Recognition of a PAS domain-containing protein by a nanobody

The target was a PAS domain-containing protein from Desulfovibrionaceae, or possibly one domain of it: MAHVQPEILESFKLMWNLYPSPVFLVHKDRDILATNKAAQGLGINAGIKCHSLCENQKVCPGCKANVSLKKNEGVRQLAFSSYSNMFMDGYWIPVDGVDDVYVHFGNDITEYVKPELLEGQK

The starting binder was a nanobody (VHH) of 118 residues: ELQLVESGGGLVQAGGSLTVSCAASGFDVRIGATGWSRQAPGKERELVAYIYFNGYANYEDTVKGRFTISRDNAKNTLYLQMNSLKPEDTAMYYCARLRGWRPRPDYWGQGTQVTVSG

Structure prediction before any mutation:
């Protein structure tokens, strides 16, 4: 299991615990290091791989964590998530000054997307 | 075509048990969230149980410990096992596809009636 300094965990909780959507602190190996209250309300806690949430043995389709970590900058991607059935405004954001660790979250924007984009295929 | 077809409703005595089923077509019950809503006479429809893609289930407080949601991925079917039924559980039960992390139904079946007497 990947580890990070306790100060980083405390800072994550301080900043994100009351954010109204799930937020994850994740290692580049996809270990979930911490989750906020909203994620915990879905039964998602530290100690599992993030790709277990998409029932994948490896990285979820469309994951931008490696791109974000390599560039050392936040990456935003809007995409339909077939696993959650939501159009997601998703982010992967490296923790400044901490190697190999990023914050990942996405906001469900489905209500604001035209219906034809939600069908996927016609 | 997306379809949700409920079955298994009926009349049952208070304290009894009943399982309702929802056969889905046009989407996979493993994707997103799916669940059961109910509408009692004179009341608004309420979400009583739902299950996320990761298998995590959530229940309305009044049904916790009595109702169990489950799914059979091979049959693409959602179930609601209802035990220790009470007259206030009498309602039309709807299978629903759900959207969002505070999930909201975006598609409904036709419903199956559950009536609890006594």
């Amino acid at each position: 299991m990947a580890h990070v300094q306790p100060e980083i965990l405390e800072s994550f909780k301080l900043m994100w615990n009351l954010y109204p959507s799930p937020v994850f602190l994740v290692h580049k190996d996809r270990d979930i290091l911490a989750t906020n209250k909203a994620a915990q309300g879905l039964g998602i806690n530290a100690g599992i791989k993030c790709h277990s949430l998409c029932e994948n043995q490896k990285v979820c389709p469309g994951c931008k964590a490696n791109v974000s970590l390599k560039k050392n900058e936040g990456v935003r991607q809007l995409a339909f998530s077939s696993y959650s059935n939501m159009f997601m405004d998703g982010y992967w954001i490296p923790v400044d000054g901490v190697d190999d660790v990023y914050v990942h979250f996405g906001n469900d924007i489905t209500e604001y997307v035209k219906p034809e984009l939600l069908e996927g295929q016609k | 075509e997306l379809q949700l077809v409920e079955s298994g409703g009926g009349l049952v005595q208070a304290g009894g048990s009943l399982t309702v089923s929802c056969a889905a077509s046009g989407f996979d019950v493993r994707i997103g969230a799916t669940g059961w809503s109910r509408q009692a006479p004179g009341k608004e429809r309420e979400l009583v149980a739902y299950i996320y893609f990761n298998g995590y289930a959530n229940y309305e407080d009044t049904v916790k410990g009595r109702f169990t949601i489950s799914r059979d991925n091979a049959k693409n079917t959602l179930y609601l096992q209802m035990n220790s039924l009470k007259p206030e559980d009498t309602a039309m039960y709807y299978c629903a596809r759900l959207r969002g992390w505070r999930p909201r139904p975006d598609y409904w079946g036709q419903g199956t009636q559950v009536t609890v007497s006594g």

The site on the target included the stretch from G41 to I44, the loop and strand running from S82 to M86, and nearby S21, P22, L53, D108, T110 and E111. It offered hydrophobic side chains, backbone groups able to form hydrogen bonds, and some negative charge. Residues are numbered sequentially along each chain rather than by an antibody scheme, and the binder's recognition loops are called CDR1, CDR2 and CDR3. All structures and binding effects described here were inferred by computation, not observed in experiments.

Each variant was made from the working design, the best one found up to that point. The mutation Y56A, in CDR2, weakened predicted binding relative to the starting sequence and was discarded. It cut an aromatic side chain back to a methyl group, but neither version could be placed reliably on the target, so no particular contact explained the loss.

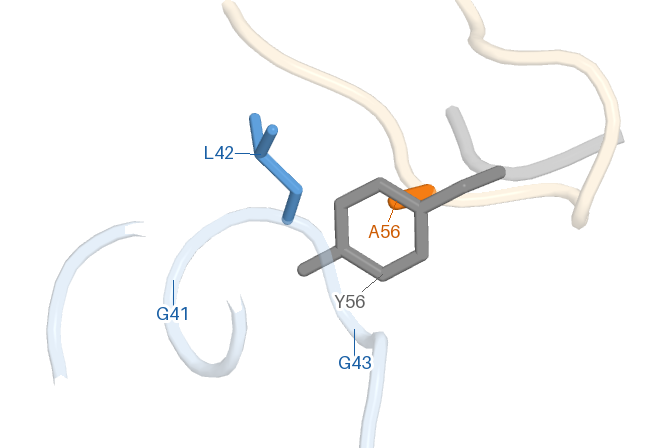
Binder mutation Y56A, with the old side chain in gray, the new one in orange and target residues G41, L42 and G43 in blue. Here and below, any dashes link polar atoms that lie close in one sampled model; the text goes by what most predictions agree on, which may be fewer bonds.

F53W, also in CDR2, outperformed the start in silico and became the working design. Whereas the phenylalanine version had no dependable binding mode, the tryptophan settled against target L42, Y83 and S84. Its larger ring system probably supplied enough surface to bridge two parts of the site and anchor the loop.

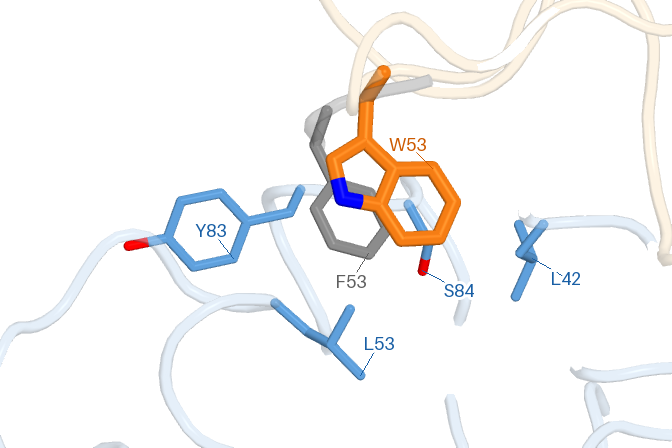
Binder mutation F53W beside target L42, L53, Y83 and S84.

A variant combining I31R in CDR1 with Y56R and N58S in CDR2 was predicted to bind far worse and was dropped. In the working design, I31 had rested on target N85, Y56 had covered target G41, L42 and G43, and N58 had hydrogen-bonded to the backbone of that same G41. The variant no longer adopted a well-defined pose. Two new positive charges may have suited these uncharged surfaces poorly, but the mutations could not be judged separately.

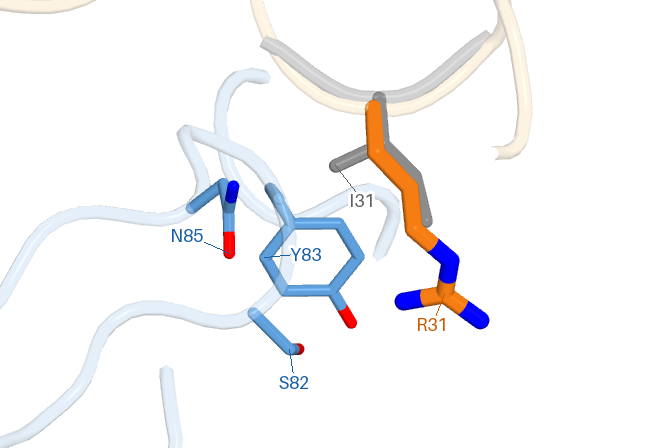
I31R near target S82, Y83 and N85, with the variant laid onto the earlier design's pose.

In CDR3, R99T underperformed in silico, and the arginine stayed. R99 had only grazed target N85, D108 and T110, and the shorter threonine kept just a faint contact with D108. The arginine's reach and its positive charge near an aspartate may have mattered more than such light contacts suggested.

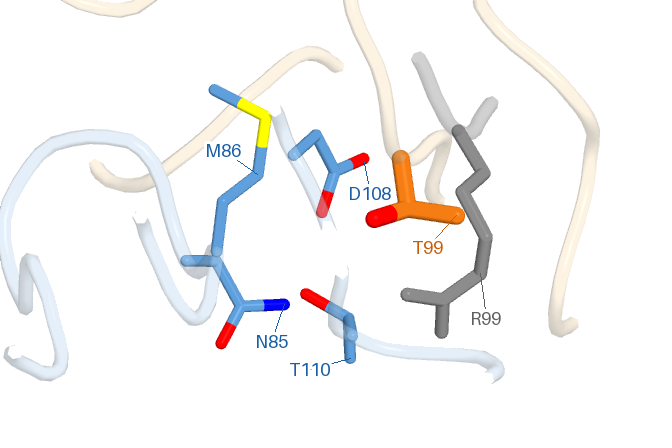
R99T shown with target N85, M86, D108 and T110.

Predicted binding was much weaker with Y52V, in CDR2, which was rejected. The tyrosine had lain against target L42, and with valine in its place the binder's position became uncertain. Valine is hydrophobic too, but its short, branched side chain probably could not reach the leucine as the ring had.

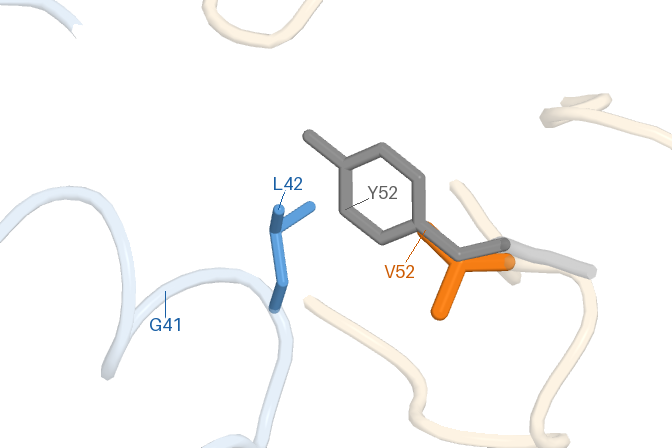
Y52V next to target G41 and L42.

The CDR3 variant R99Y was predicted to bind worse and was set aside. The tyrosine brushed target M86 and E111 as well as the arginine's partners N85, D108 and T110, without seating firmly on any, and binder W53 lost its packing against target L42. With both a small and a large neutral residue falling short, charge seemed a likelier advantage of arginine than bulk.

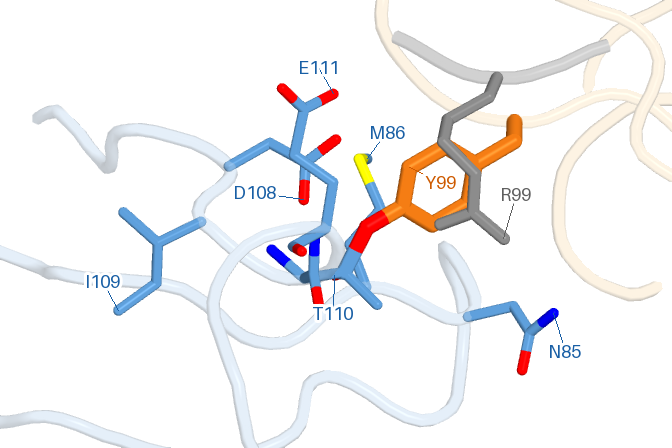
R99Y among target N85, M86, D108, I109, T110 and E111.

W101L, further along CDR3, underperformed by a wide margin in silico, so the tryptophan was kept. W101 had spanned target S21, P22, L42 and M86, a largely nonpolar cluster assembled from distant parts of the chain. The leucine variant could not be positioned with confidence. A broad, flat ring apparently covered this surface in a way that a smaller aliphatic group could not.

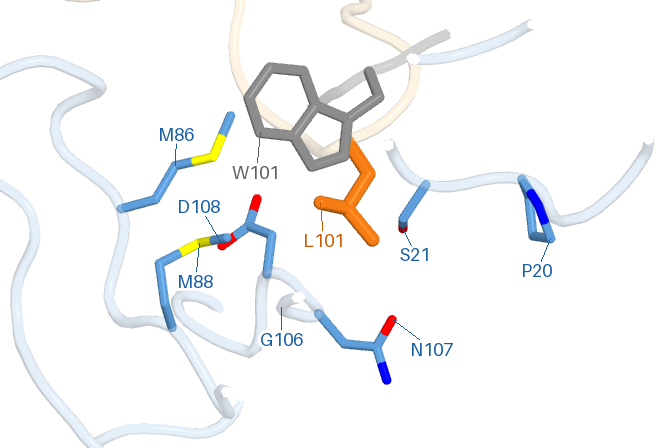
W101L laid onto the earlier design's pose, near target residues including S21, M86, M88 and D108.

With N54K in CDR2, predicted binding was weaker, and the mutation was not retained. The asparagine had hydrogen-bonded to the backbone of target L42, whereas the lysine bonded to the backbone of target S52 and lay along S52 and L53. Binder Y56 gained target I44 but lost G41, and binder W53 lost target L42. The new contacts seemingly did not repay those given up around L42.

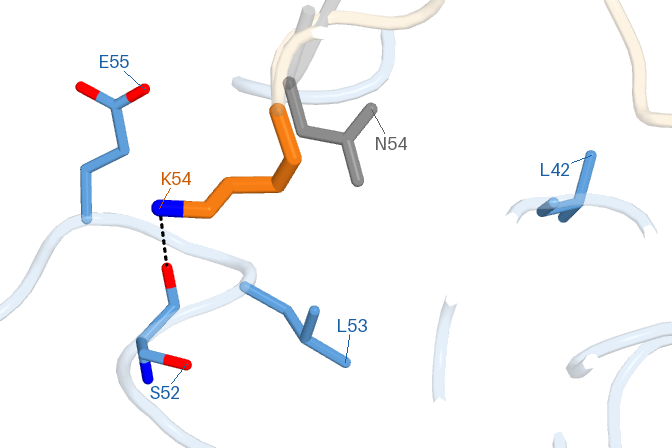
N54K with target L42, S52, L53 and E55.

At the same position, N54Y was predicted to bind far better and joined F53W in the working design. The tyrosine preserved the hydrogen bond to the backbone of target L42 and added packing against target I44 and L53. Its neighbors adjusted: binder W53 exchanged target L42 for M86, binder R99 settled on target T110, and binder Y56 and N58 lost their contacts with target G41. Unlike lysine, tyrosine covered hydrophobic surface without sacrificing the bond to L42, which probably explained the difference.

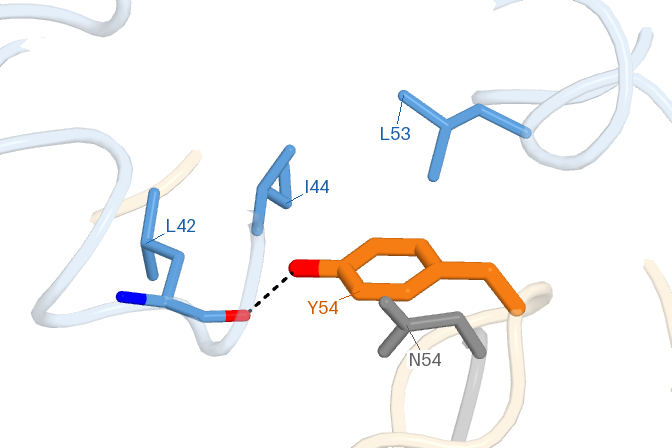
N54Y with target L42, I44 and L53.

Together, I31T in CDR1 and Y52F and W53F in CDR2 left predicted binding about the same, and the variant was not adopted. Binder residue 31 shifted from target N85 to Y83, and F52 met target L42 as the tyrosine had, suggesting that the ring mattered more than its hydroxyl. W53 had by now been hydrogen-bonding to the backbone of target L53. F53 lacked that bond and the contact with target M86, but touched target L53, Y83 and S84. Gains and losses among the mutations may have cancelled.

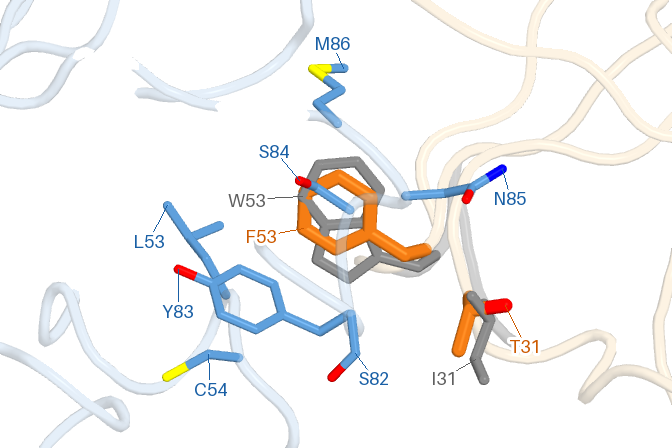
W53F and I31T beside target L53, C54 and the stretch from S82 to M86.

The CDR1 mutation G32Y made predicted binding much weaker and was discarded. The glycine had formed a backbone-to-backbone hydrogen bond with target Y83, while the tyrosine leaned on target N85 instead. Binder W53 also lost target M86. New hydrogen bonds from binder G100 to target S84 and from binder D106 to target N85 did not compensate, nor did contact between binder W101 and target I44. Having no side chain probably let glycine bring the two backbones together.

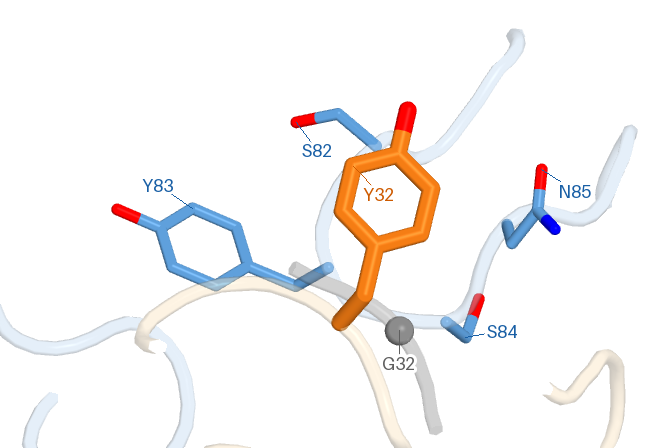
G32Y near target S82, Y83, S84 and N85.

A variant with one mutation in each CDR, I31T, Y56F and D106L, outperformed the working design in silico, and all three were carried forward. T31 traded the isoleucine's packing on target N85 for glancing contacts with target S82 and Y83. F56 added target G41 to the tyrosine's L42 and G43. L106 lightly touched target N85, where the aspartate had had no lasting partner. Removing a negative charge may have helped at a site containing acidic residues, but these modest changes singled out no cause.

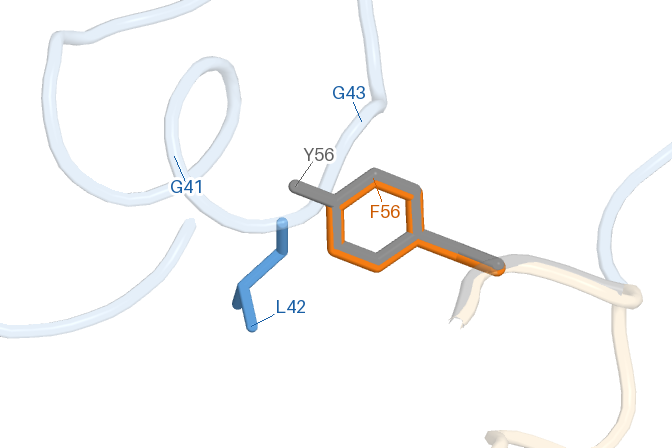
Y56F alongside target G41, L42 and G43.

A33V, in CDR1, made no appreciable difference to predicted binding, and alanine was retained. Neither side chain kept up any contact with the target, consistent with a position that could accept a little more bulk without contributing to recognition.

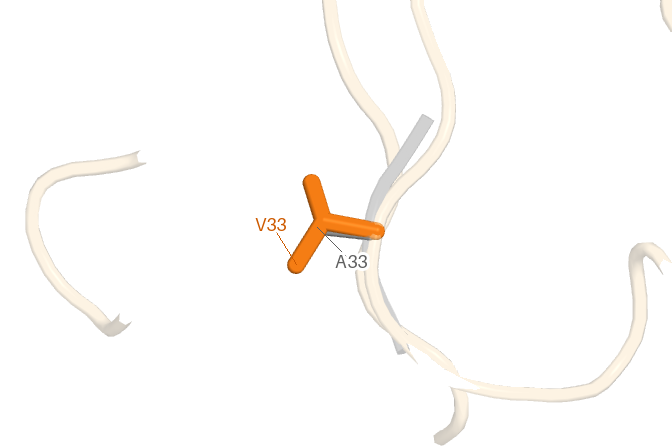
A33V, with no target residue close enough to be drawn.

The CDR3 variant G100D was predicted to bind far worse and was rejected. The glycine had sat just within reach of target M86 and D108. The aspartate made a hydrogen bond to D108 through its backbone, but also pressed its negative charge close to that of D108, and binder R99 lost both packing and a backbone hydrogen bond at target N85. Charge repulsion and crowding of the loop were the likely costs.

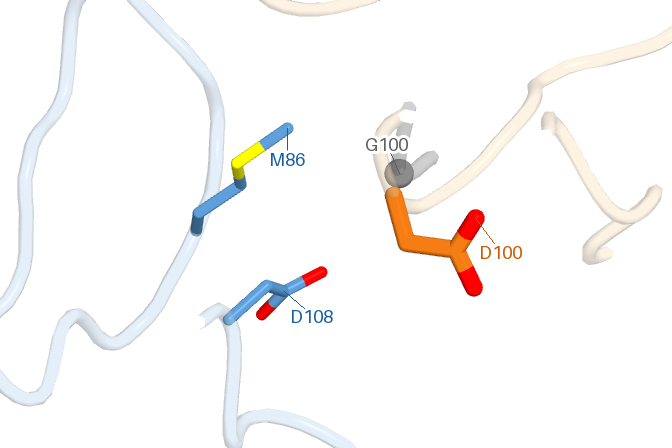
G100D next to target M86 and D108.

Combining Y54I in CDR2 with R99Y and W101F in CDR3 gave much weaker predicted binding, and none was kept. I54 touched target L42, I44 and L53 but lacked the hydrogen bond to the L42 backbone. Y99 gave up the arginine's hold on target N85 and T110 for marginal contacts with D108 and E111. F101 retained target P22, L42 and M86 and added M88, while binder W53 lost target M86. R99Y had already been unfavorable alone, but each mutation's share in this loss was unknown.

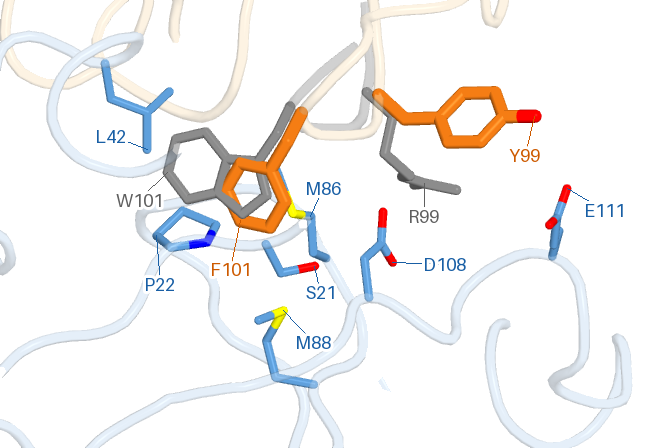
W101F and R99Y with target S21, P22, L42, M86, M88, D108 and E111.

The CDR2 reversion F56Y performed about equally in silico, so phenylalanine remained. The tyrosine still lay on target L42 and G43, though no longer on G41. Either ring evidently served, which suggested that the earlier gain from three mutations owed more to I31T, D106L or both.

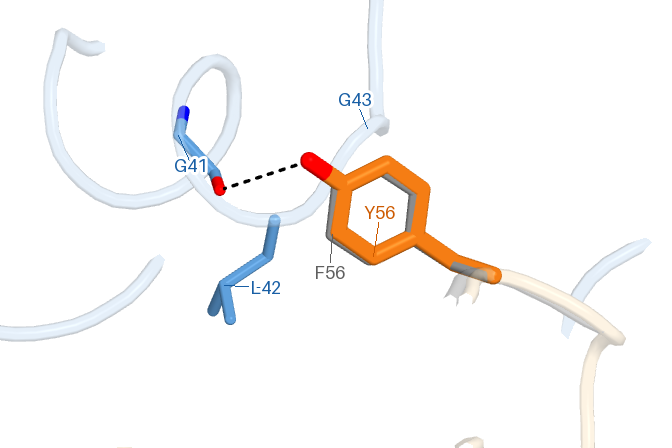
F56Y alongside target G41, L42 and G43.

The best design overall carried I31T, F53W, N54Y, Y56F and D106L. It had a confidently modelled interface and was predicted to bind far better than the start. Its sequence was: ELQLVESGGGLVQAGGSLTVSCAASGFDVRTGATGWSRQAPGKERELVAYIYWYGFANYEDTVKGRFTISRDNAKNTLYLQMNSLKPEDTAMYYCARLRGWRPRPLYWGQGTQVTVSG

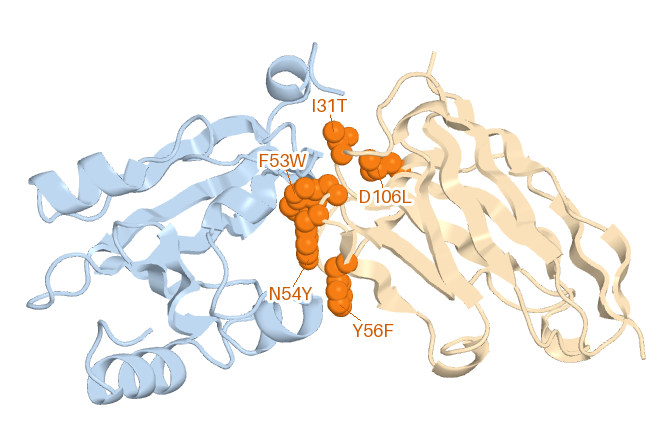
The whole final complex, with the target in pale blue, the binder in pale orange and the side chains that differ from the start as orange spheres.

Against this target, the predictions favored aromatic rings gathered around L42 and its hydrophobic neighbors, supported by hydrogen bonds to the target's backbone. CDR2 carried much of the interface. It called for a ring at binder position 52 against target L42, tryptophan at 53 against target Y83, S84 and M86, tyrosine at 54 to cover target I44 and L53 while bonding to the L42 backbone, and phenylalanine or tyrosine at 56. Phenylalanine at 53 kept pace only in the company of other mutations.

In the other loops, the predictions favored binder W101 across target P22, L42 and M86, the long, positively charged R99 beside target N85 and T110, and glycine at binder positions 32 and 100, where the chains approached closely. They disfavored replacing the rings with small or aliphatic side chains, giving up the backbone hydrogen bonds to target L42 and Y83, adding bulk at binder position 32, and placing a negative charge next to target D108.